# Side-chain changes in a minibinder against a polymorphic toxin protein

Our target was a polymorphic toxin type 30 domain-containing protein from Pseudomonadota.

Target sequence: MNPYGYVHCPVGWLDPFGLACCPVSLSGNKITRADGSELIAIPENAKVRKLTPPEGYKGEYCYEYKWKNAEGNTTTVRIHGIDEIAPVGSNSSQGWVVRIIDEKKSMDVNSVYHPPGIFNTSSSNYNPSLINDVHIPIDKPTRFPGVP

Starting minibinder: WSMLAVARRLLKRTKDPDDRAYLESLIKRLREQYGEEESPEDRALAAIVEQFSDEEVAQVVRDIRGAIRAGFGSSPDDDAAIIESVVEEAAARR

The predicted pose of the binder on its target:
């Protein structure tokens, strides 16, 4: 137990009810869960670009990585700062988040992929709870791979 | 692919001024990122949009706006993926 900081997140307990208190972190080229396990690694050949912030955004917004994975699908890792107009109480409104997208499916912190229909109010897959879960809390990175 | 043809077809069919302004901004962002090229896949999906009723078009535009915002569509790359997904789902429901 850490009395000076963060809520303790038990090793191996990465279910949706416990995940909001335990951000992932970017170290080197790897994004790791609070228990030290690897969520995803950004390969050296990933194309990096600076994100284009929404009009009026004044902070450094951050970076996106894209690459072709072993299956030939495009994987995207997008890390960005607080979204001031995101729903109150959402992960995006409270801190830095990472999005991990394989082709069109969004990944949560447990490495479970969700279809893009979760975002669409007219889809049978619409799910606001899952929308929040795929905005994975991340400690603000101090360094970004491939960026000076 | 950019979904530029799809976005342009939706704009052509959209009457609500606020939705039109949104689509014009979206098209500008897509052009800035991908250029003016419209792929055959993009055009094929745009042709399917022509079969939608005016009400279906209005609903698709509202769904795109909501989904882009919910996906935190601060990145134009995500915008194209969401457009494709929303339109494909609408086509599948018909």
């Amino acid at each position: 137990m850490n009395p000076y900081g963060y809520v303790h997140c038990p090793v191996g307990w990465l279910d949706p009810f416990g995940l909001a208190c335990c951000p992932v972190s970017l170290s080197g080229n790897k994004i790791t869960r609070a228990d030290g396990s690897e969520l995803i690694a950004i390969p050296e050949n990933a194309k990096v670009r600076k994100l284009t912030p929404p009009e009026g955004y004044k902070g450094e917004y951050c970076y996106e990585y894209k690459w072709k994975n072993a299956e030939g699908n495009t994987t995207t890792v997008r890390i960005h700062g607080i979204d001031e107009i995101a729903p109150v109480g959402s992960n995006s409104s409270q801190g830095w988040v990472v999005r991990i997208i394989d082709e069109k499916k969004s990944m949560d912190v447990n490495s479970v992929y969700h279809p893009p229909g979760i975002f669409n109010t007219s889809s049978s897959n619409y799910n606001p709870s899952l929308i929040n879960d795929v905005h994975i809390p991340i400690d603000k990175p101090t360094r970004f791979p491939g960026v000076p | 692919w950019s979904m530029l043809a799809v976005a342009r077809r939706l704009l052509k069919r959209t009457k609500d001024p606020d939705d039109r302004a949104y689509l014009e901004s979206l098209i500008k962002r897509l052009r800035e990122q991908y250029g003016e090229e419209e792929s055959p896949e993009d055009r094929a999906l745009a042709a399917i949009v022509e079969q939608f009723s005016d009400e279906e078009v209005a609903q698709v535009v509202r769904d795109i706006r909501g989904a882009i915002r919910a996906g935190f569509g601060s990145s134009p790359d995500d915008d194209a993926a969401i457009i494709e997904s929303v339109v494909e789902e609408a086509a599948a429901r018909r």

Every structure and every effect on binding described here came from computation, and none from measurement.

## 1. D63→N and G71→A

We began in the binder's helix 4, with D63→N and G71→A. By the model, this pair was less likely to bind, so the starting design remained the current lead. D63 had hydrogen-bonded to target S122, while G71 had only grazed the target around F119 and H135. The variant could not be placed reliably, leaving no new contacts to compare.

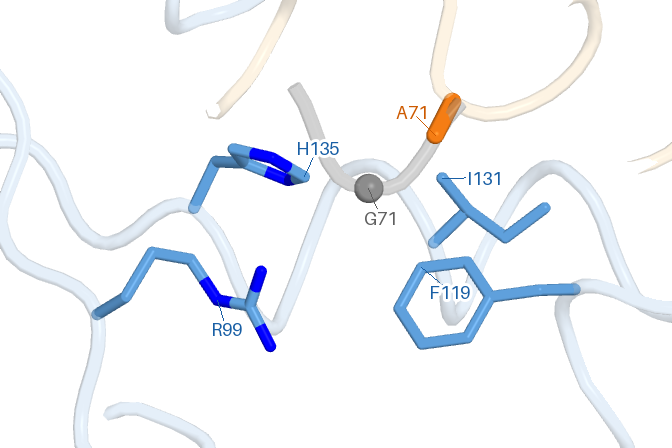
G71→A is shown near target R99, F119, I131 and H135, with the old side chain gray, the new one orange and target residues blue. Dashes in these pictures mark polar contacts in a single prediction; some don't hold up in repeat predictions, and the text doesn't count them.

## 2. F72→V and D78→G

Next came F72→V, in the loop after helix 4, and D78→G, in helix 5. Predicted binding became less likely, and neither was kept. F72 had rested against target H135, and D78 had formed a salt bridge with target R78. Glycine cannot supply that charge, a plausible cost, but no dependable complex emerged to show it.

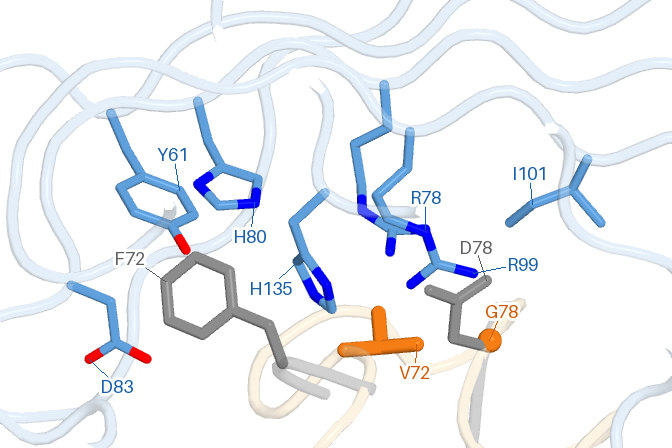
F72→V and D78→G are laid onto the earlier design's pose, near target R78, R99 and H135.

## 3. S74→V

The loop change S74→V made the design more likely to bind in the model, giving us a new lead. Serine had only brushed target P54 and Y61, whereas valine packed against Y61. A small hydrophobic group meeting an aromatic ring probably explained the gain.

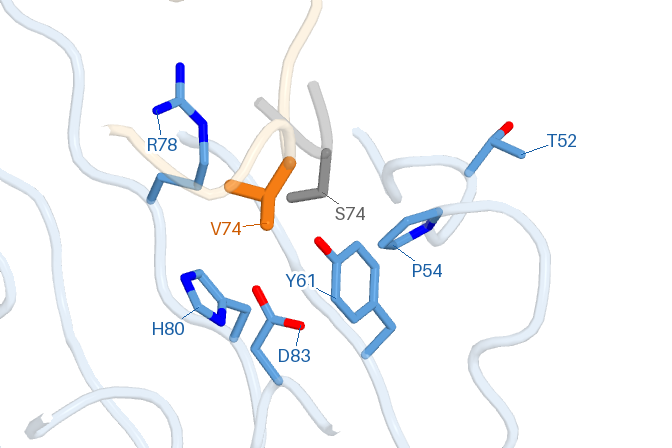
S74→V appears with target T52, P54 and Y61.

## 4. G71→A and V74→S

This step combined G71→A with the reversal V74→S. The model judged the result more likely to bind, and it became the current lead. Position 74 gave up its packing on target Y61, and binder S75 lost a hydrogen bond to target E64. But A71 kept its backbone hydrogen bond to target H135, added one to R99 and settled against F119. Binder W1 also met target K104.

Notice that this design differed from the start only at 71, so the alanine earned the credit. That also pointed to D63→N as the trouble in step 1.

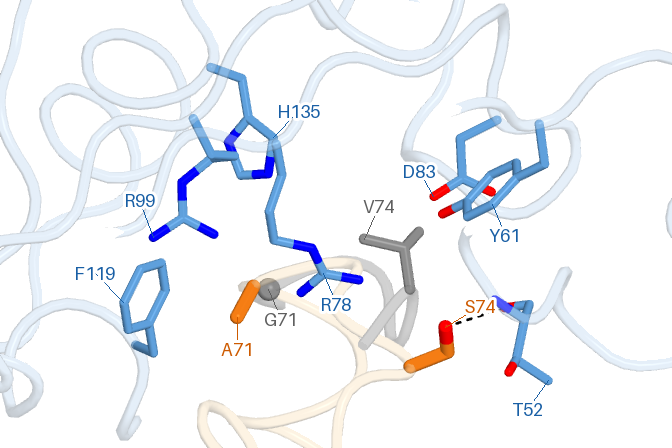
V74→S and G71→A appear with target Y61, R99, F119 and H135.

## 5. S74→Q and S75→W

With S74→Q and S75→W in the loop, the design was predicted to be less likely to bind, and the lead stood. Both serines had made only glancing contact. Now Q74 lay against target P54 and I85, W75 against target L51, C62, R78 and H80, and binder R69 hydrogen-bonded to the backbone of target I85. So there was more contact, which by itself did not explain the decline.

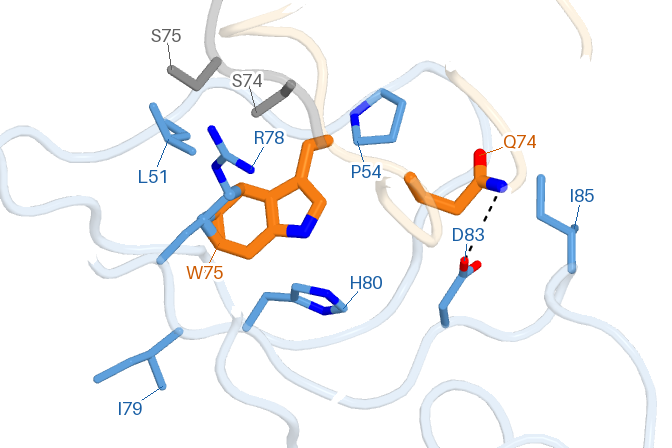
S75→W and S74→Q are shown near target L51, P54, R78 and I85, with the old binder laid onto the new pose.

## 6. A71→Y and S75→E

Then we had A71→Y with S75→E. Modelled binding became far less likely, and both were dropped. A71 had been tucked against target F119, its backbone bonded to R99 and H135, and S75 had sat near target E64. There was no trustworthy structure for the variant, but tyrosine may have been too large, and glutamate may have been repelled by E64.

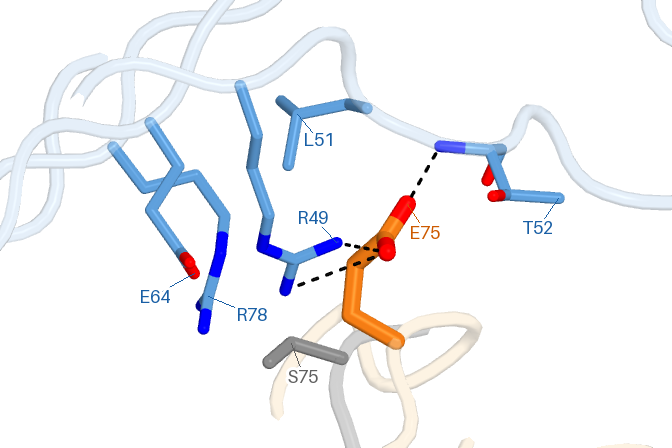
S75→E is drawn with target R49, E64 and R78.

## 7. W1→Q and D78→E

W1→Q, at the binder's N-terminus, came with D78→E in helix 5. Together they gave a new lead, more likely to bind by the model. Q1 lost tryptophan's contact with target K104. D78 had paired with target R78 but lain near the like charge of E64; E78 bridged to both R78 and R99 and packed on I101. Glutamate's extra methylene seemed to supply useful reach, although the two changes were not separated.

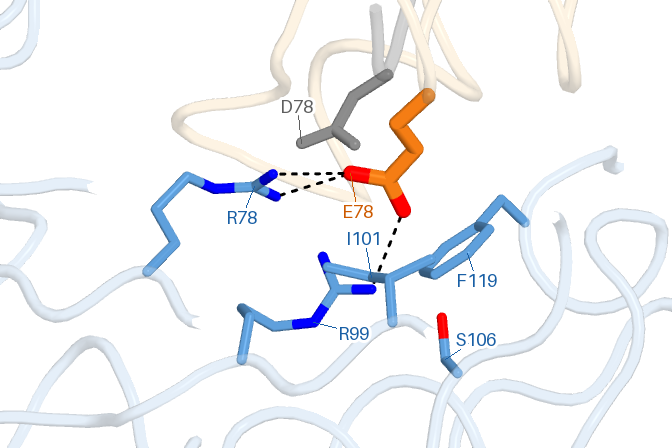
D78→E is shown among target R78, R99 and I101.

## 8. S74→L and I82→W

What about S74→L in the loop, with I82→W in helix 5? The model rated this variant far less likely to bind, and we kept the current lead. S74 had skimmed target R49 and R78, and I82 had just reached target P116. Either larger side chain might have crowded the interface, but the variant found no convincing placement.

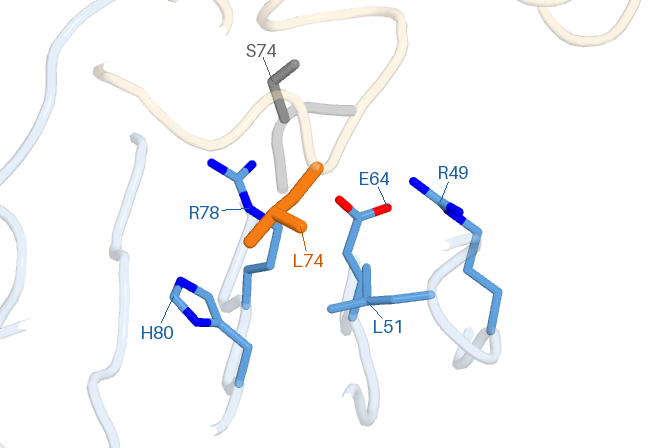
S74→L is laid onto the earlier design's pose, beside target R49, L51 and R78.

## 9. F72→T and S74→G

The loop changes F72→T and S74→G left predicted binding about as likely as before, and were not adopted. In the current lead, F72 packed against target P54, Y57, H80 and D83. Threonine kept the H80 contact and a backbone hydrogen bond to target R78, and added a hydrogen bond to H135. Position 74 stayed in light contact. Apparently the aromatic ring was dispensable.

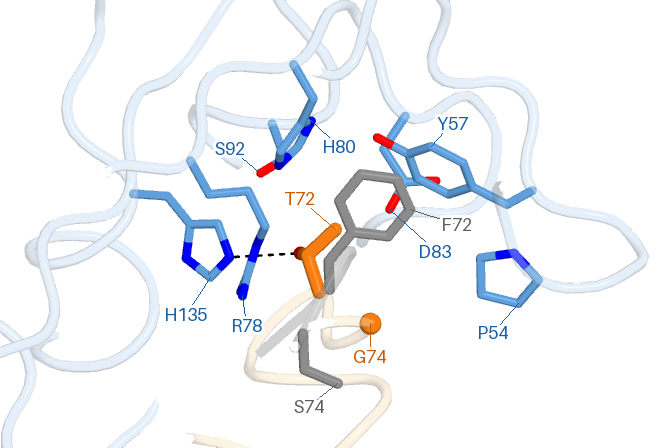
F72→T and S74→G appear with target P54, Y57, R78, H80 and H135.

## 10. A67→L and S85→I

Here A67→L in helix 4 was paired with S85→I in helix 5. The design came out far less likely to bind in the model, and was set aside. I85 touched target P116, as serine had, and L67 reached target N120 as well as F119. However, binder A70 lost target I131, and A71 lost both F119 and its bond to R99. Added bulk may have levered helix 4 out of its seat.

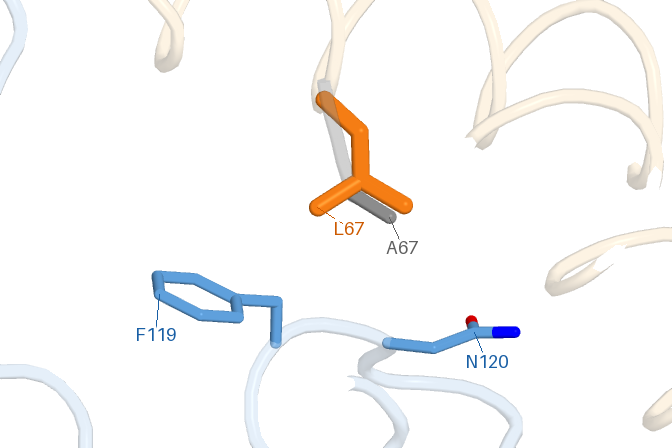
A67→L is drawn beside target F119 and N120.

## 11. F52→M and F72→G

Two loop phenylalanines were replaced, through F52→M and F72→G. Binding was computed to be more likely, and both changes entered the lead. Position 52 had no lasting target contact before or after. G72 gave up the ring's packing and its backbone bond to target R78, while binder A67 gained target N120. Perhaps a more flexible loop let helix 4 settle better, though an indirect contribution from M52 remained possible.

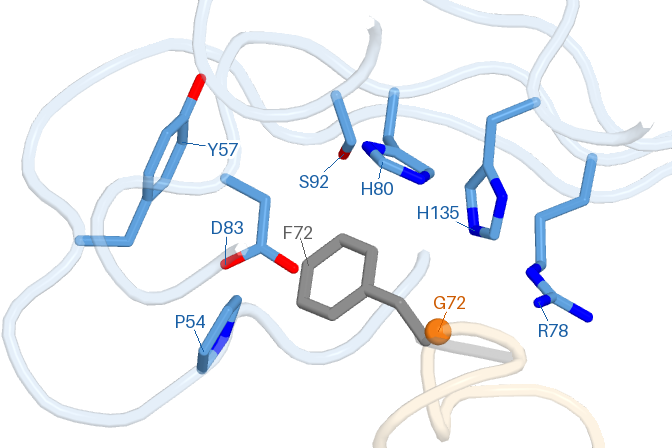
F72→G is shown with target P54, Y57, R78, H80 and D83.

## 12. I82→W

This time I82→W came alone. It made the design far less likely to bind, by the model, and the lead held. Isoleucine had lightly touched target P116 and F119; with tryptophan, no reliable complex was predicted. Light contact evidently did not mean spare room, and this change could have been enough to explain step 8.

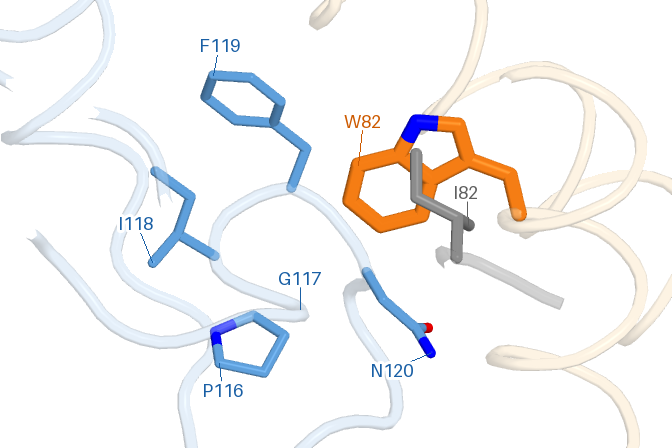
I82→W appears with the target stretch from P116 to N120.

## 13. D77→Q

D77→Q removed a charge from helix 5. The modelled likelihood of binding hardly moved, so aspartate stayed. A salt bridge to target K66 gave way to packing on target T74, and binder A67 lost target N120. That salt bridge therefore looked replaceable.

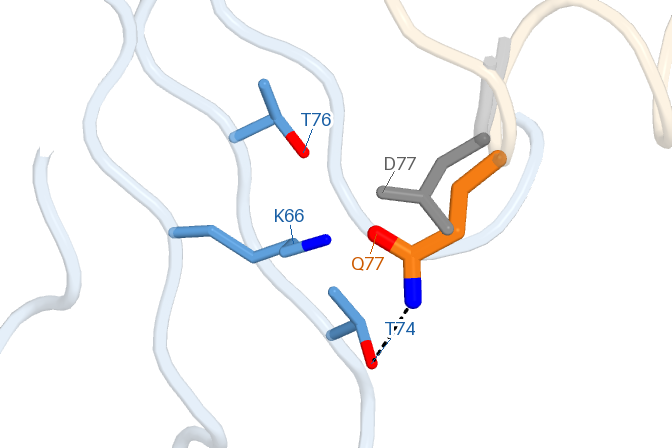
D77→Q is drawn with target K66, T74 and T76.

## 14. D63→N and A67→I

Back in helix 4, we had D63→N and A67→I. The prediction was a design far less likely to bind, and neither was carried forward. D63 had bonded to target S122, and A67 had nestled against target F119 and N120. The variant could not be confidently positioned. Both changes were suspects, asparagine because of step 1 and a bulkier residue 67 because of step 10.

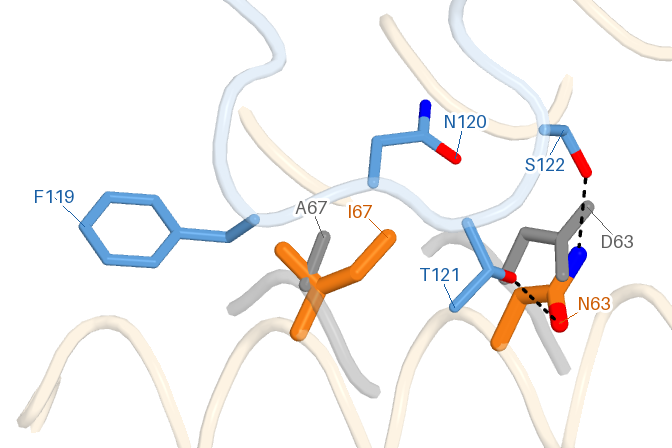
A67→I and D63→N are shown beside target F119, N120, T121 and S122.

## 15. A67→M and E78→D

A67→M together with E78→D left the design far less likely to bind in the model, and the lead was unchanged. Again there was no dependable structure to inspect. Methionine may have crowded target F119 and N120, where alanine had fitted, while the shorter aspartate may have fallen short of target R99 and I101.

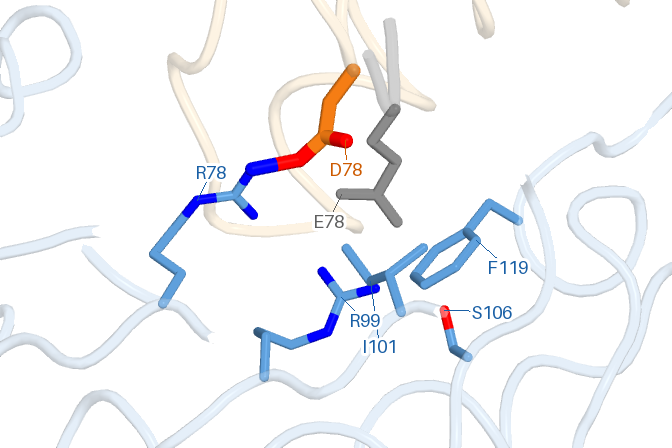
E78→D appears among target R78, R99 and I101.

## 16. Q59→T and S74→G

With Q59→T in helix 4 and S74→G in the loop, the model saw binding as about equally likely, and the current lead stayed. Either residue at 59 merely grazed target S122, and binder A67 lost target N120. Position 74 kept its hydrogen bond to target R49, which made sense, since that bond used the backbone.

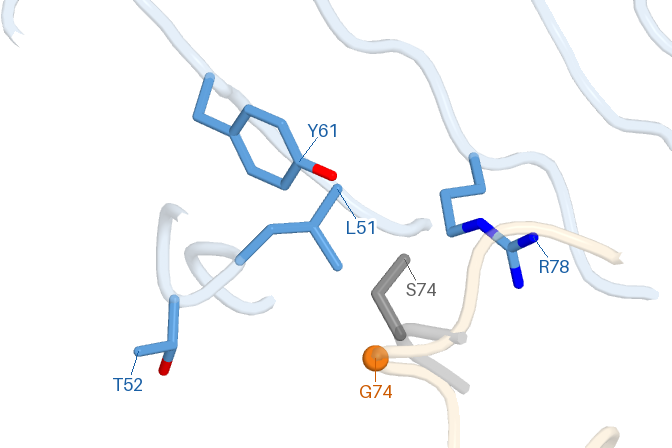
S74→G is drawn with target L51, T52, Y61 and R78.

## 17. Q59→T and G72→T

Q59→T was then paired with G72→T. This variant was far less likely to bind, according to the model, and was not kept. T59 still only grazed target S122. Where glycine had made little contact, T72 hydrogen-bonded to target H80, S92 and H135, and binder D63 gained target N120 and T121. Yet helix 4 lost contacts too: A67 with target N120, A70 with F119, and the A71 backbone with R78.

Since Q59→T had seemed harmless in step 16, T72 was the likelier cause. Threonine had roughly matched phenylalanine in step 9, so glycine may have suited this loop better than either.

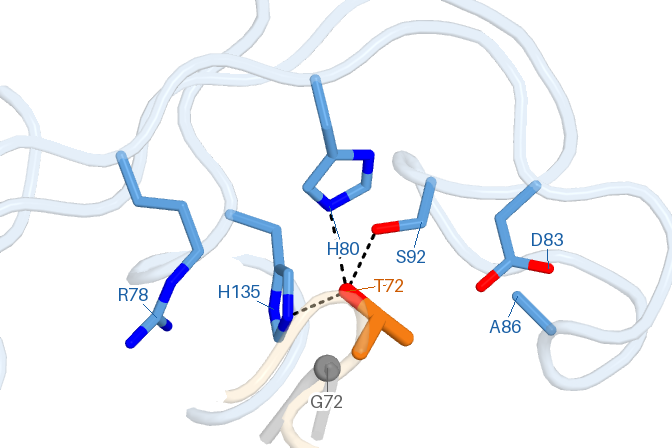
G72→T is shown with target R78, H80, S92 and H135.

## What the predictions favored

The best design overall came from step 11. It carried W1→Q, F52→M, G71→A, F72→G and D78→E, had a confidently predicted interface, and was far more likely to bind than the start, by the model.

Final sequence: QSMLAVARRLLKRTKDPDDRAYLESLIKRLREQYGEEESPEDRALAAIVEQMSDEEVAQVVRDIRGAIRAAGGSSPDEDAAIIESVVEEAAARR

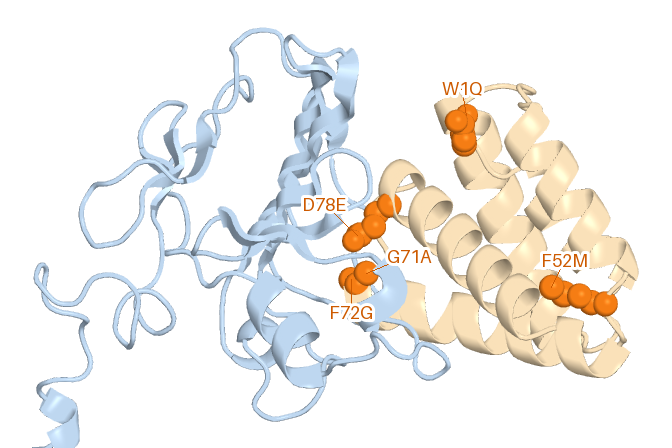
The whole final complex is shown with the target pale blue, the binder pale orange and side chains that differ from the start as orange spheres.

So what did this target want? The predictions favored small side chains on helix 4, with binder A67, A70 and A71 lying against target F119, close enough for the A71 backbone to bond to target R78, R99 and H135. They favored aspartate at 63, facing target S122, and probably glycine at 72.

On helix 5, they appeared to prefer glutamate at 78, long enough to reach target R78 and R99 together. Binder E84 paired with target K104, while S85, V86, E89 and R93 lined the target from P116 to S123, though none of these was tested alone. The charge at 77 and the serine side chain at 74 seemed to matter little.

The main thing to avoid was bulk: tryptophan at 82, and probably anything larger than alanine at 67 or 71, or than serine at 75. In these predictions, extra contacts did not pay when helix 4 lost its close fit around target F119.